Client: The target is a bacterial DUF6894 domain-containing protein, possibly just one domain of it. Its site spans strands, a largely acidic loop and a helix face.

Target sequence: MPIFFIHSRRGGEIVRDVEGQELPGLEAAQAAATATVRELLADEIKHAKGPTLEAMIIADENGKELMTVRAKDILPEPLK

Starting antibody Fv: VH: DVQLVESGGGLVQPGGSRKLSCAASGFSFGVYSMHWVRQAPEKGLEWVAYIRLGQGSKYYADTVKGRFTISRDNPKNTLFLQMTSLRSEDTAMYYCARYSGPHYSDYQGMGVWGAGTTVTVSS VL: DIQLTQSPASLAVSLGQRVTISCRASESVRFDGKNYLQWYQQKPGQPPKLLIYAASKLQSGVPARFSGSGSGTDFSLNIHPVEEDDIAMYFCQQSLGRTKTFGGGTKLEIK

Here is the predicted structure of the unmutated complex.
């Protein structure tokens, strides 16, 4: 099963995923990152702590960035 | 008001099973990676298992792999450790710990700990 | 697994002196410019308390007489000046690997 690394960007800084996660493919990695972005945004609305999440960046084992899940793209149309 | 409370310890015979619980409060449980760490009497700390935020990947120390299962119930703010095939060397205080930051990988360490629950494996 | 070796296993010092505790990793715990190395204090009957993260960063509420240094495979915890409240076990821990191993511990006593 392929390994994906899901990094996060906050305040312009990237916090690296150093362990990775085995997922069946890029679509599964996108679904995992989307769910996590959604949960983190909900938490940040409640608790207003530090820089807000900007994006999650999905990379492969070689560090190649495959996809970016932007927080802005997860918000409903009226909030964009 | 961040708090972790372990429960489910006690005396168990070799070869037996035990399920530990860790009740979390005061933070958004589901966005934190969670750990079990144990300490045998008069010994050092031994990391046991970790589950990544959400319902992410699970990782185990070699000493417990195949016998212990970490899991979480995020709606109930509860972390679990299912222990089977218990041995005398599993006798320890078991701590629940939270990584300091809500990232998949956290270089900031385990900033929140419970008080622990004791498992004693004795015939 | 990344093994961590602490030294010394125990030591006793006079109040006000400097203590240096060493932690050596079997492979580098540095990645992307960060050291995935923490230090914990544990007093008898208590859970561990995080002191230092990322090799050198002081956890909130920890006195400035604690400091950490090192990079890659070689790390140190320094306590200066040593106070009575510092009687405890001290552990290093790495968080880079998929297994999050601890060092064997160092017992600090006051003469």
């Amino acid at each position: 099963m392929p390994i994906f690394f899901i990094h996060s960007r906050r305040g312009g800084e990237i916090v690296r995923d150093v362990e990775g996660q085995e997922l069946p493919g890029l679509e599964a990695a996108q679904a995992a990152a989307t769910a996590t972005v959604r949960e983190l945004l909900a938490d940040e609305i409640k608790h207003a702590k530090g820089p807000t999440l900007e994006a999650m960046i999905i990379a492969d084992e070689n560090g190649k960035e495959l996809m970016t899940v932007r927080a802005k793209d997860i918000l409903p149309e009226p909030l964009k | 008001d961040v708090q972790l409370v372990e429960s489910g310890g006690g005396l168990v015979q070799p070869g037996g099973s035990r399920k530990l619980s860790c009740a979390a409060s005061g933070f958004s449980f589901g966005v934190y990676s969670m750990h079990w760490v144990r300490q045998a009497p008069e010994k050092g700390l031994e990391w046991v298992a970790y589950i990544r935020l959400g319902q992410g990947s699970k990782y185990y120390a070699d000493t417990v792999k195949g016998r212990f299962t970490i899991s979480r119930d995020n709606p109930k703010n509860t972390l679990f450790l299912q222990m089977t095939s218990l041995r005398s060397e599993d006798t320890a205080m078991y701590y629940c710990a939270r990584y300091s930051g809500p990232h998949y990988s956290d270089y900031q360490g385990m900033g929140v700990w419970g008080a622990g629950t004791t498992v004693t494996v004795s015939s | 697994d990344i093994q961590l070796t602490q030294s010394p296993a125990s030591l006793a010092v006079s109040l006000g002196q400097r203590v240096t505790i060493s932690c050596r990793a079997s492979e580098s715990v540095r990645f992307d410019g960060k050291n995935y190395l923490q230090w914990y204090q544990q007093k008898p009957g208590q859970p561990p308390k995080l002191l230092i993260y990322a090799a050198s960063k002081l956890q909130s509420g920890v006195p400035a007489r604690f400091s950490g240094s090192g990079s890659g495979t070689d790390f140190s915890l320094n306590i200066h000046p040593v106070e009575e409240d510092d009687i405890a076990m001290y552990f290093c821990q790495q968080s880079l690997g998929r297994t999050k191993t601890f060092g064997g511990g160092t017992k600090l006593e006051i003469k």

Consultant: Every structure and binding outcome here is computed, not measured. Binder residues carry HC or LC, for heavy or light chain, and unprefixed residues are the target's. Numbering is sequential along each chain, and the template is the best design so far.

Client: The first design combines HC R52Y, LC D32Q and LC S95F. HC R52 forms salt bridges with D17 and E19, LC D32 forms one with R16, and LC S95 grazes V18 and E19. Do these mutations compromise binding?

Consultant: Yes, they compromise predicted binding. The pose shifts, HC Y52 rests against D17, E19 and Q21, LC Q32 hydrogen-bonds to R16, and LC F95 stays marginal. Losing a positive charge beside two acids probably hurts, though no mutation is isolated.

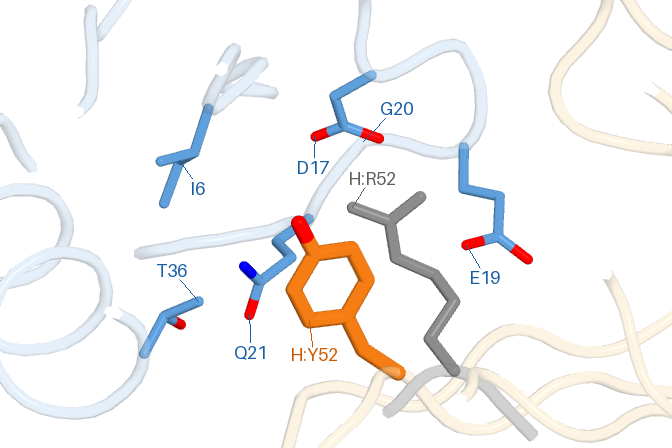
HC R52Y, with the old side chain gray, the new one orange, and target residues including D17, E19 and Q21 blue. Only one of the repeated predictions is pictured each time, with dashes for its possible hydrogen bonds; the text goes by what most predictions agree on, which may be fewer bonds.

Client: HC S57 only brushes Q21 and E22. How would binding shift with HC S57L?

Consultant: It would likely weaken, by the prediction. Leucine reaches Q21, but HC H103 loses contact with R10. The side chain may be too bulky here.

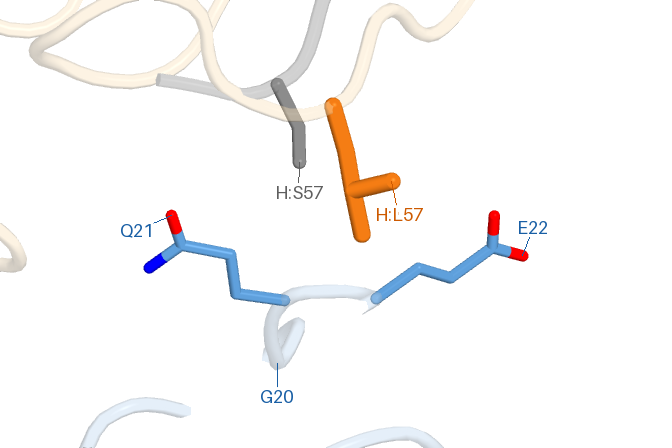
HC S57L beside target G20, Q21 and E22.

Client: Can HC S57A, replacing that same lightly engaged serine, out-bind the template?

Consultant: Yes, as modelled it can, and it becomes the template. Alanine sits against Q21, and HC V31 gains contact with D43, although HC Y50 loses its hydrogen bond to E19. A methyl group seems to fit without crowding.

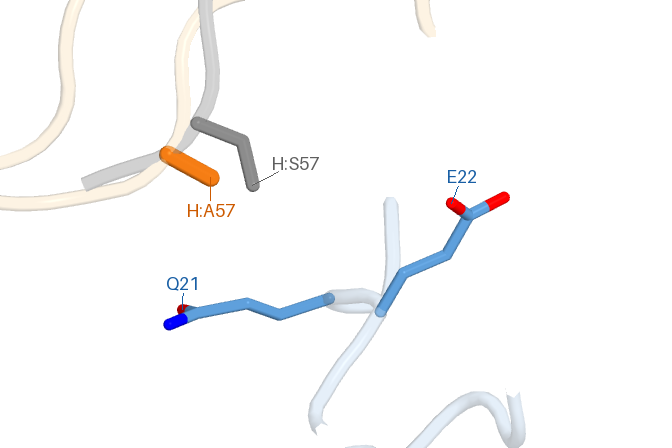
HC S57A beside target Q21 and E22.

Client: HC S28 hydrogen-bonds to D43, HC L53 touches T36, and HC D106 has no lasting contact. Are HC S28T, L53M and D106S together expected to enhance or reduce affinity?

Consultant: They are expected to enhance it, and all three carry forward. HC T28 keeps the bond and adds packing against D43, HC M53 spans T36 and L40, and HC S106 skims V18 and E19. Fuller helix coverage and less negative charge near the acidic loop could both contribute.

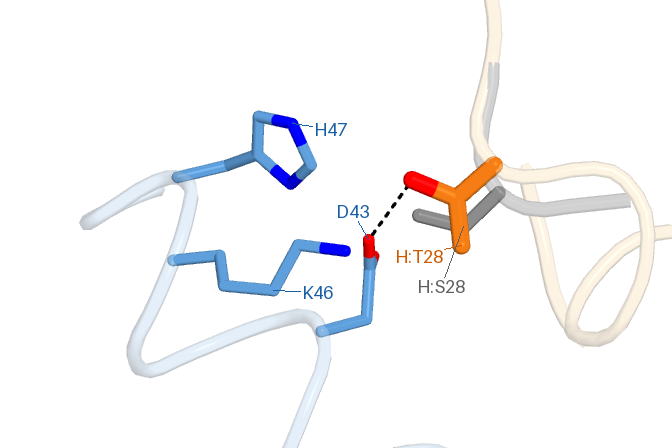
HC S28T beside target D43, K46 and H47.

Client: HC Y50 lies against E19, HC H103 bonds to S8 and touches L40, and LC D32 pairs with R16. Do HC Y50W, HC H103Y and LC D32R compromise recognition?

Consultant: Yes, predicted recognition is compromised. HC W50 still meets E19, and HC Y103 bonds to the I6 backbone amid S8, T36, L40 and M56. LC R32 lands beside R16, so charge repulsion is a plausible cause.

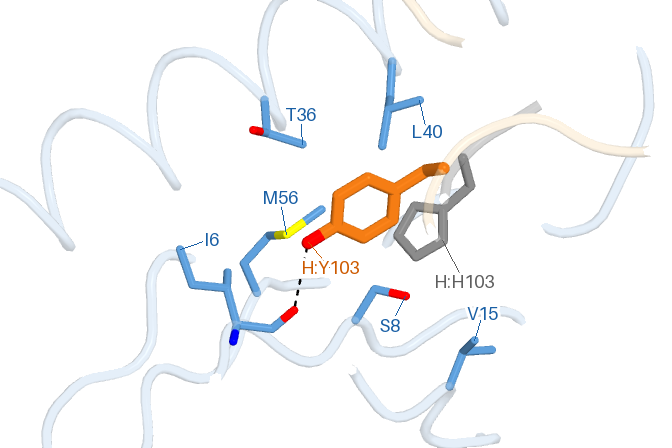
HC H103Y among target I6, S8, T36, L40 and M56.

Client: HC Y50 contacts E19, while HC S106 and LC G97 hardly reach V18 and E19. Do HC Y50K, HC S106W and LC G97V compromise binding?

Consultant: No, the design is predicted to match the template, which stays. HC K50 forms a salt bridge with E19, HC W106 covers D17 through E19, and LC V97 makes no stable contact. Packing lost elsewhere, at E19 and Q21, may cancel the gains.

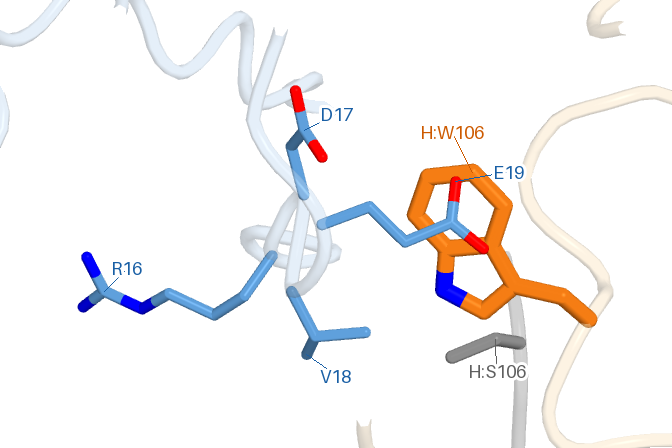
HC S106W beside target R16, D17, V18 and E19.

Client: HC T28 bonds to D43, HC R52 bridges D17 and E19, and LC F31 rests on R16 and V18. How would binding shift with HC T28A, HC R52E and LC F31Y?

Consultant: It is predicted to weaken sharply. No reliable bound arrangement emerges, so there are no contacts to read. A glutamate facing two target acids is the likeliest cause, on chemistry alone.

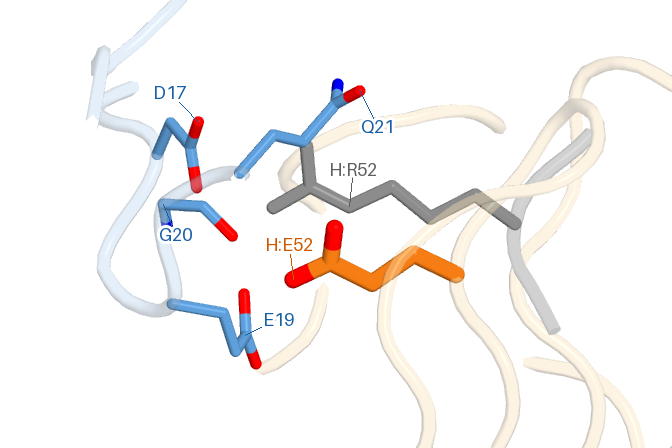
HC R52E with target D17, E19, G20 and Q21.

Client: LC G97 just grazes V18 and E19. Can LC G97E out-bind the template?

Consultant: No, it falls short in the prediction. The glutamate scarcely meets E19, while HC R52 and LC K100 lose packing there. Another acid probably sits poorly beside this loop.

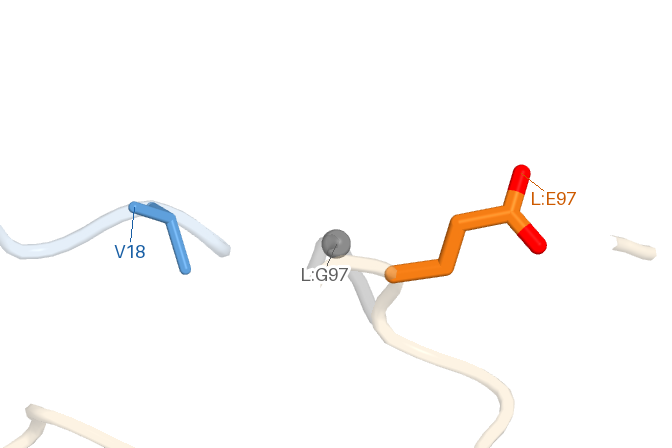
LC G97E beside target V18.

Client: HC Y59 touches E19 and bonds to the G20 backbone, HC S106 skims the loop, and LC F31 covers R16 and V18. Should HC Y59T, HC S106T and LC F31I enhance or reduce affinity?

Consultant: They are expected to reduce it greatly. HC T106 reaches E19, but HC T59 loses its hold and LC I31 only brushes V18. Removing two aromatic rings from the loop probably outweighs the gain.

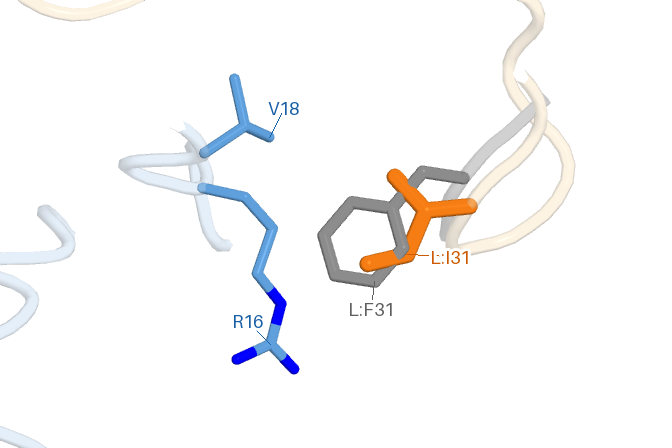
LC F31I beside target R16 and V18.

Client: HC S105 now grazes V15, LC F31 lies on R16 and V18, and LC A55 has no consistent contact. Do HC S105V, LC F31Y and LC A55G compromise recognition?

Consultant: No, modelled recognition improves, making this the template. HC V105 settles against V15, LC Y31 keeps both ring contacts, and LC G55 remains uninvolved. The added hydrophobic contact may help, but the credit cannot be divided.

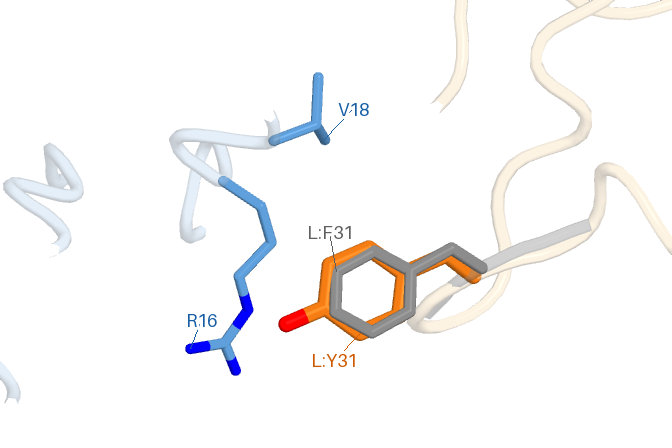
LC F31Y beside target R16 and V18.

Client: HC H103 now leans on L40 and M56. Does HC H103R compromise binding relative to the template?

Consultant: Yes, it is predicted to. Arginine touches the same pair, and LC R98 loses a bond to the G20 backbone. This nonpolar patch probably accommodates a full charge poorly.

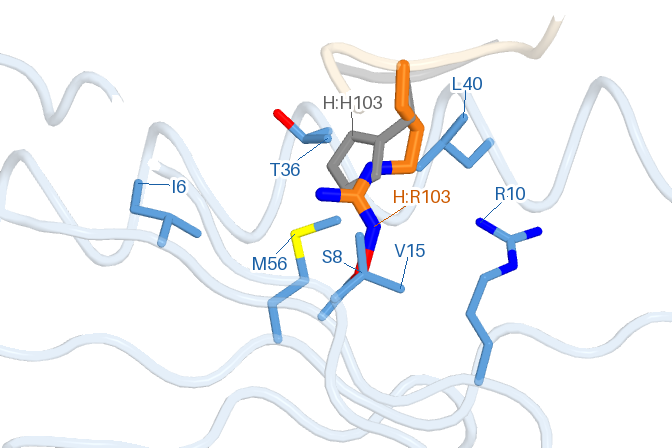
HC H103R among target residues including R10, L40 and M56.

Client: HC A57 meets Q21, LC Y31 covers R16 and V18, and LC G97 skirts V18 and E19. How would binding shift with HC A57S, LC Y31F and LC G97S?

Consultant: Computed binding would likely weaken. HC S57 hardly reaches Q21, LC F31 keeps its contacts, and LC S97 has no stable one. LC R98 also loses its links to G20 and E22. Undoing the favorable alanine probably explains some of this.

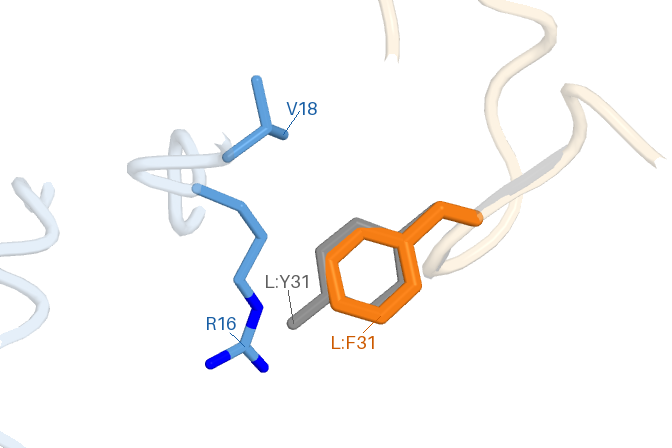
LC Y31F beside target R16 and V18.

Client: HC Y59 and HC Y104 bond to the backbones of G20 and I6 respectively, and LC Y31 rests on R16 and V18. Can a design with HC Y59K, HC Y104F and LC Y31F out-bind the template?

Consultant: No, it is predicted to fall far short. HC K59 only skims E19, HC F104 contacts I6 and D17, and LC F31 retains its partners. Losing both backbone hydrogen bonds is a likely contributor.

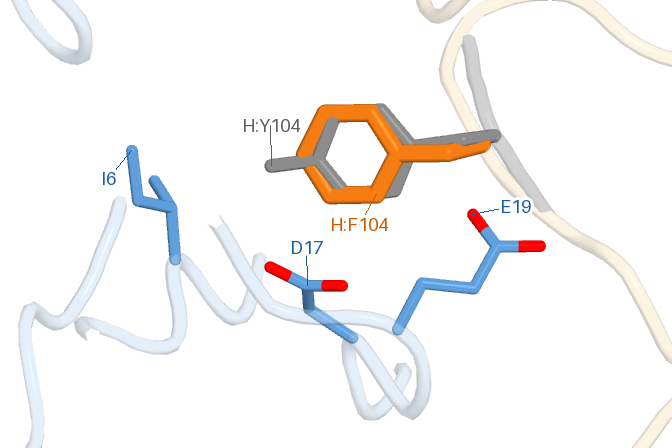
HC Y104F beside target I6, D17 and E19.

Client: LC D32 lies against R16 and forms a salt bridge with it. Is LC D32W expected to enhance or reduce affinity?

Consultant: It is expected to do neither, so the template stays. Tryptophan gives up the bridge but still contacts R16. An aromatic ring against arginine may compensate.

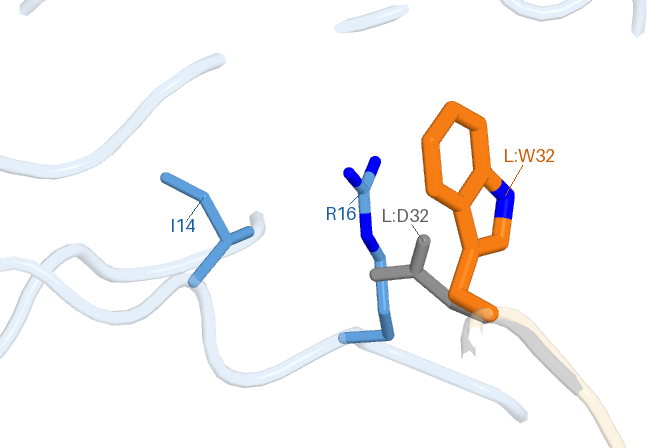
LC D32W beside target I14 and R16.

Client: HC Y104 bonds to the I6 backbone and touches D17. Does HC Y104L compromise recognition?

Consultant: Yes, predicted recognition suffers. Leucine keeps the D17 contact without the bond, and HC V105 slips off V15. Tyrosine's reach and hydroxyl appear to anchor this binder loop.

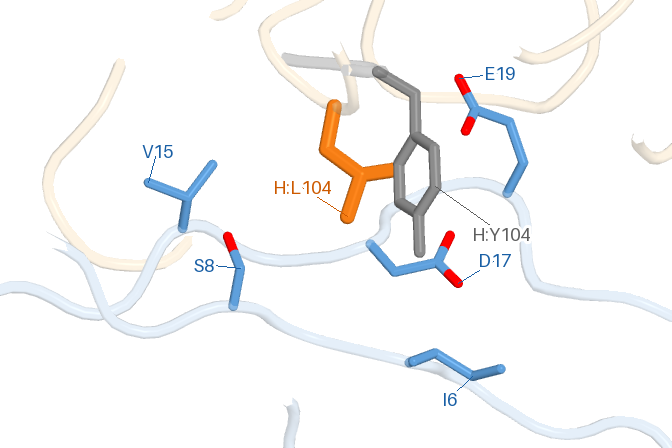
HC Y104L among target residues including I6, V15 and D17.

Client: Which design comes out best overall?

Consultant: The one carrying HC S28T, L53M, S57A, S105V and D106S, with LC F31Y and A55G. It is predicted to bind far better than the start, with a confidently modelled interface.

Its sequence: VH: DVQLVESGGGLVQPGGSRKLSCAASGFTFGVYSMHWVRQAPEKGLEWVAYIRMGQGAKYYADTVKGRFTISRDNPKNTLFLQMTSLRSEDTAMYYCARYSGPHYVSYQGMGVWGAGTTVTVSS VL: DIQLTQSPASLAVSLGQRVTISCRASESVRYDGKNYLQWYQQKPGQPPKLLIYAGSKLQSGVPARFSGSGSGTDFSLNIHPVEEDDIAMYFCQQSLGRTKTFGGGTKLEIK

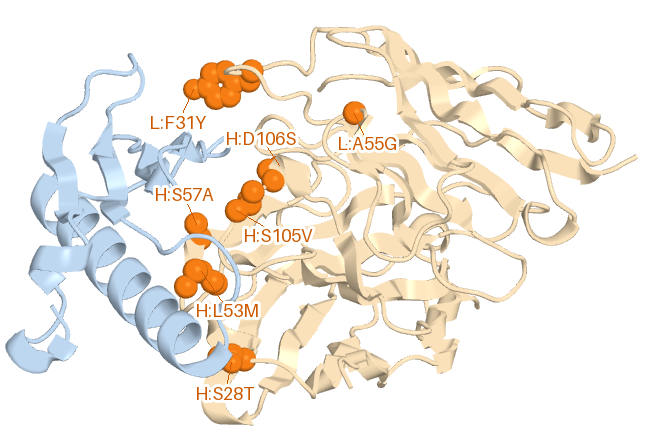
The whole final complex, with the target pale blue, the binder pale orange and side chains that differ from the start as orange spheres.

Client: What does this target want from a binder?

Consultant: The predictions favor positive charges facing its acids: HC R52 at D17 and E19, supported by LC K100 at E19, LC R98 at E22 and LC K34 at E13. They favor tyrosines at HC 59 and HC 104 for backbone hydrogen bonds, and an aromatic ring at LC 31 over R16 and V18. A small alanine suits HC 57, histidine suits HC 103, and either aspartate or tryptophan serves at LC 32. HC T28 and HC M53 on the helix and HC V105 against V15 look useful, though each arrives with other mutations.

They argue against new acids near E19, arginine facing R16 or the L40 and M56 patch, leucine at HC 57, and trading the anchoring aromatic rings for smaller side chains.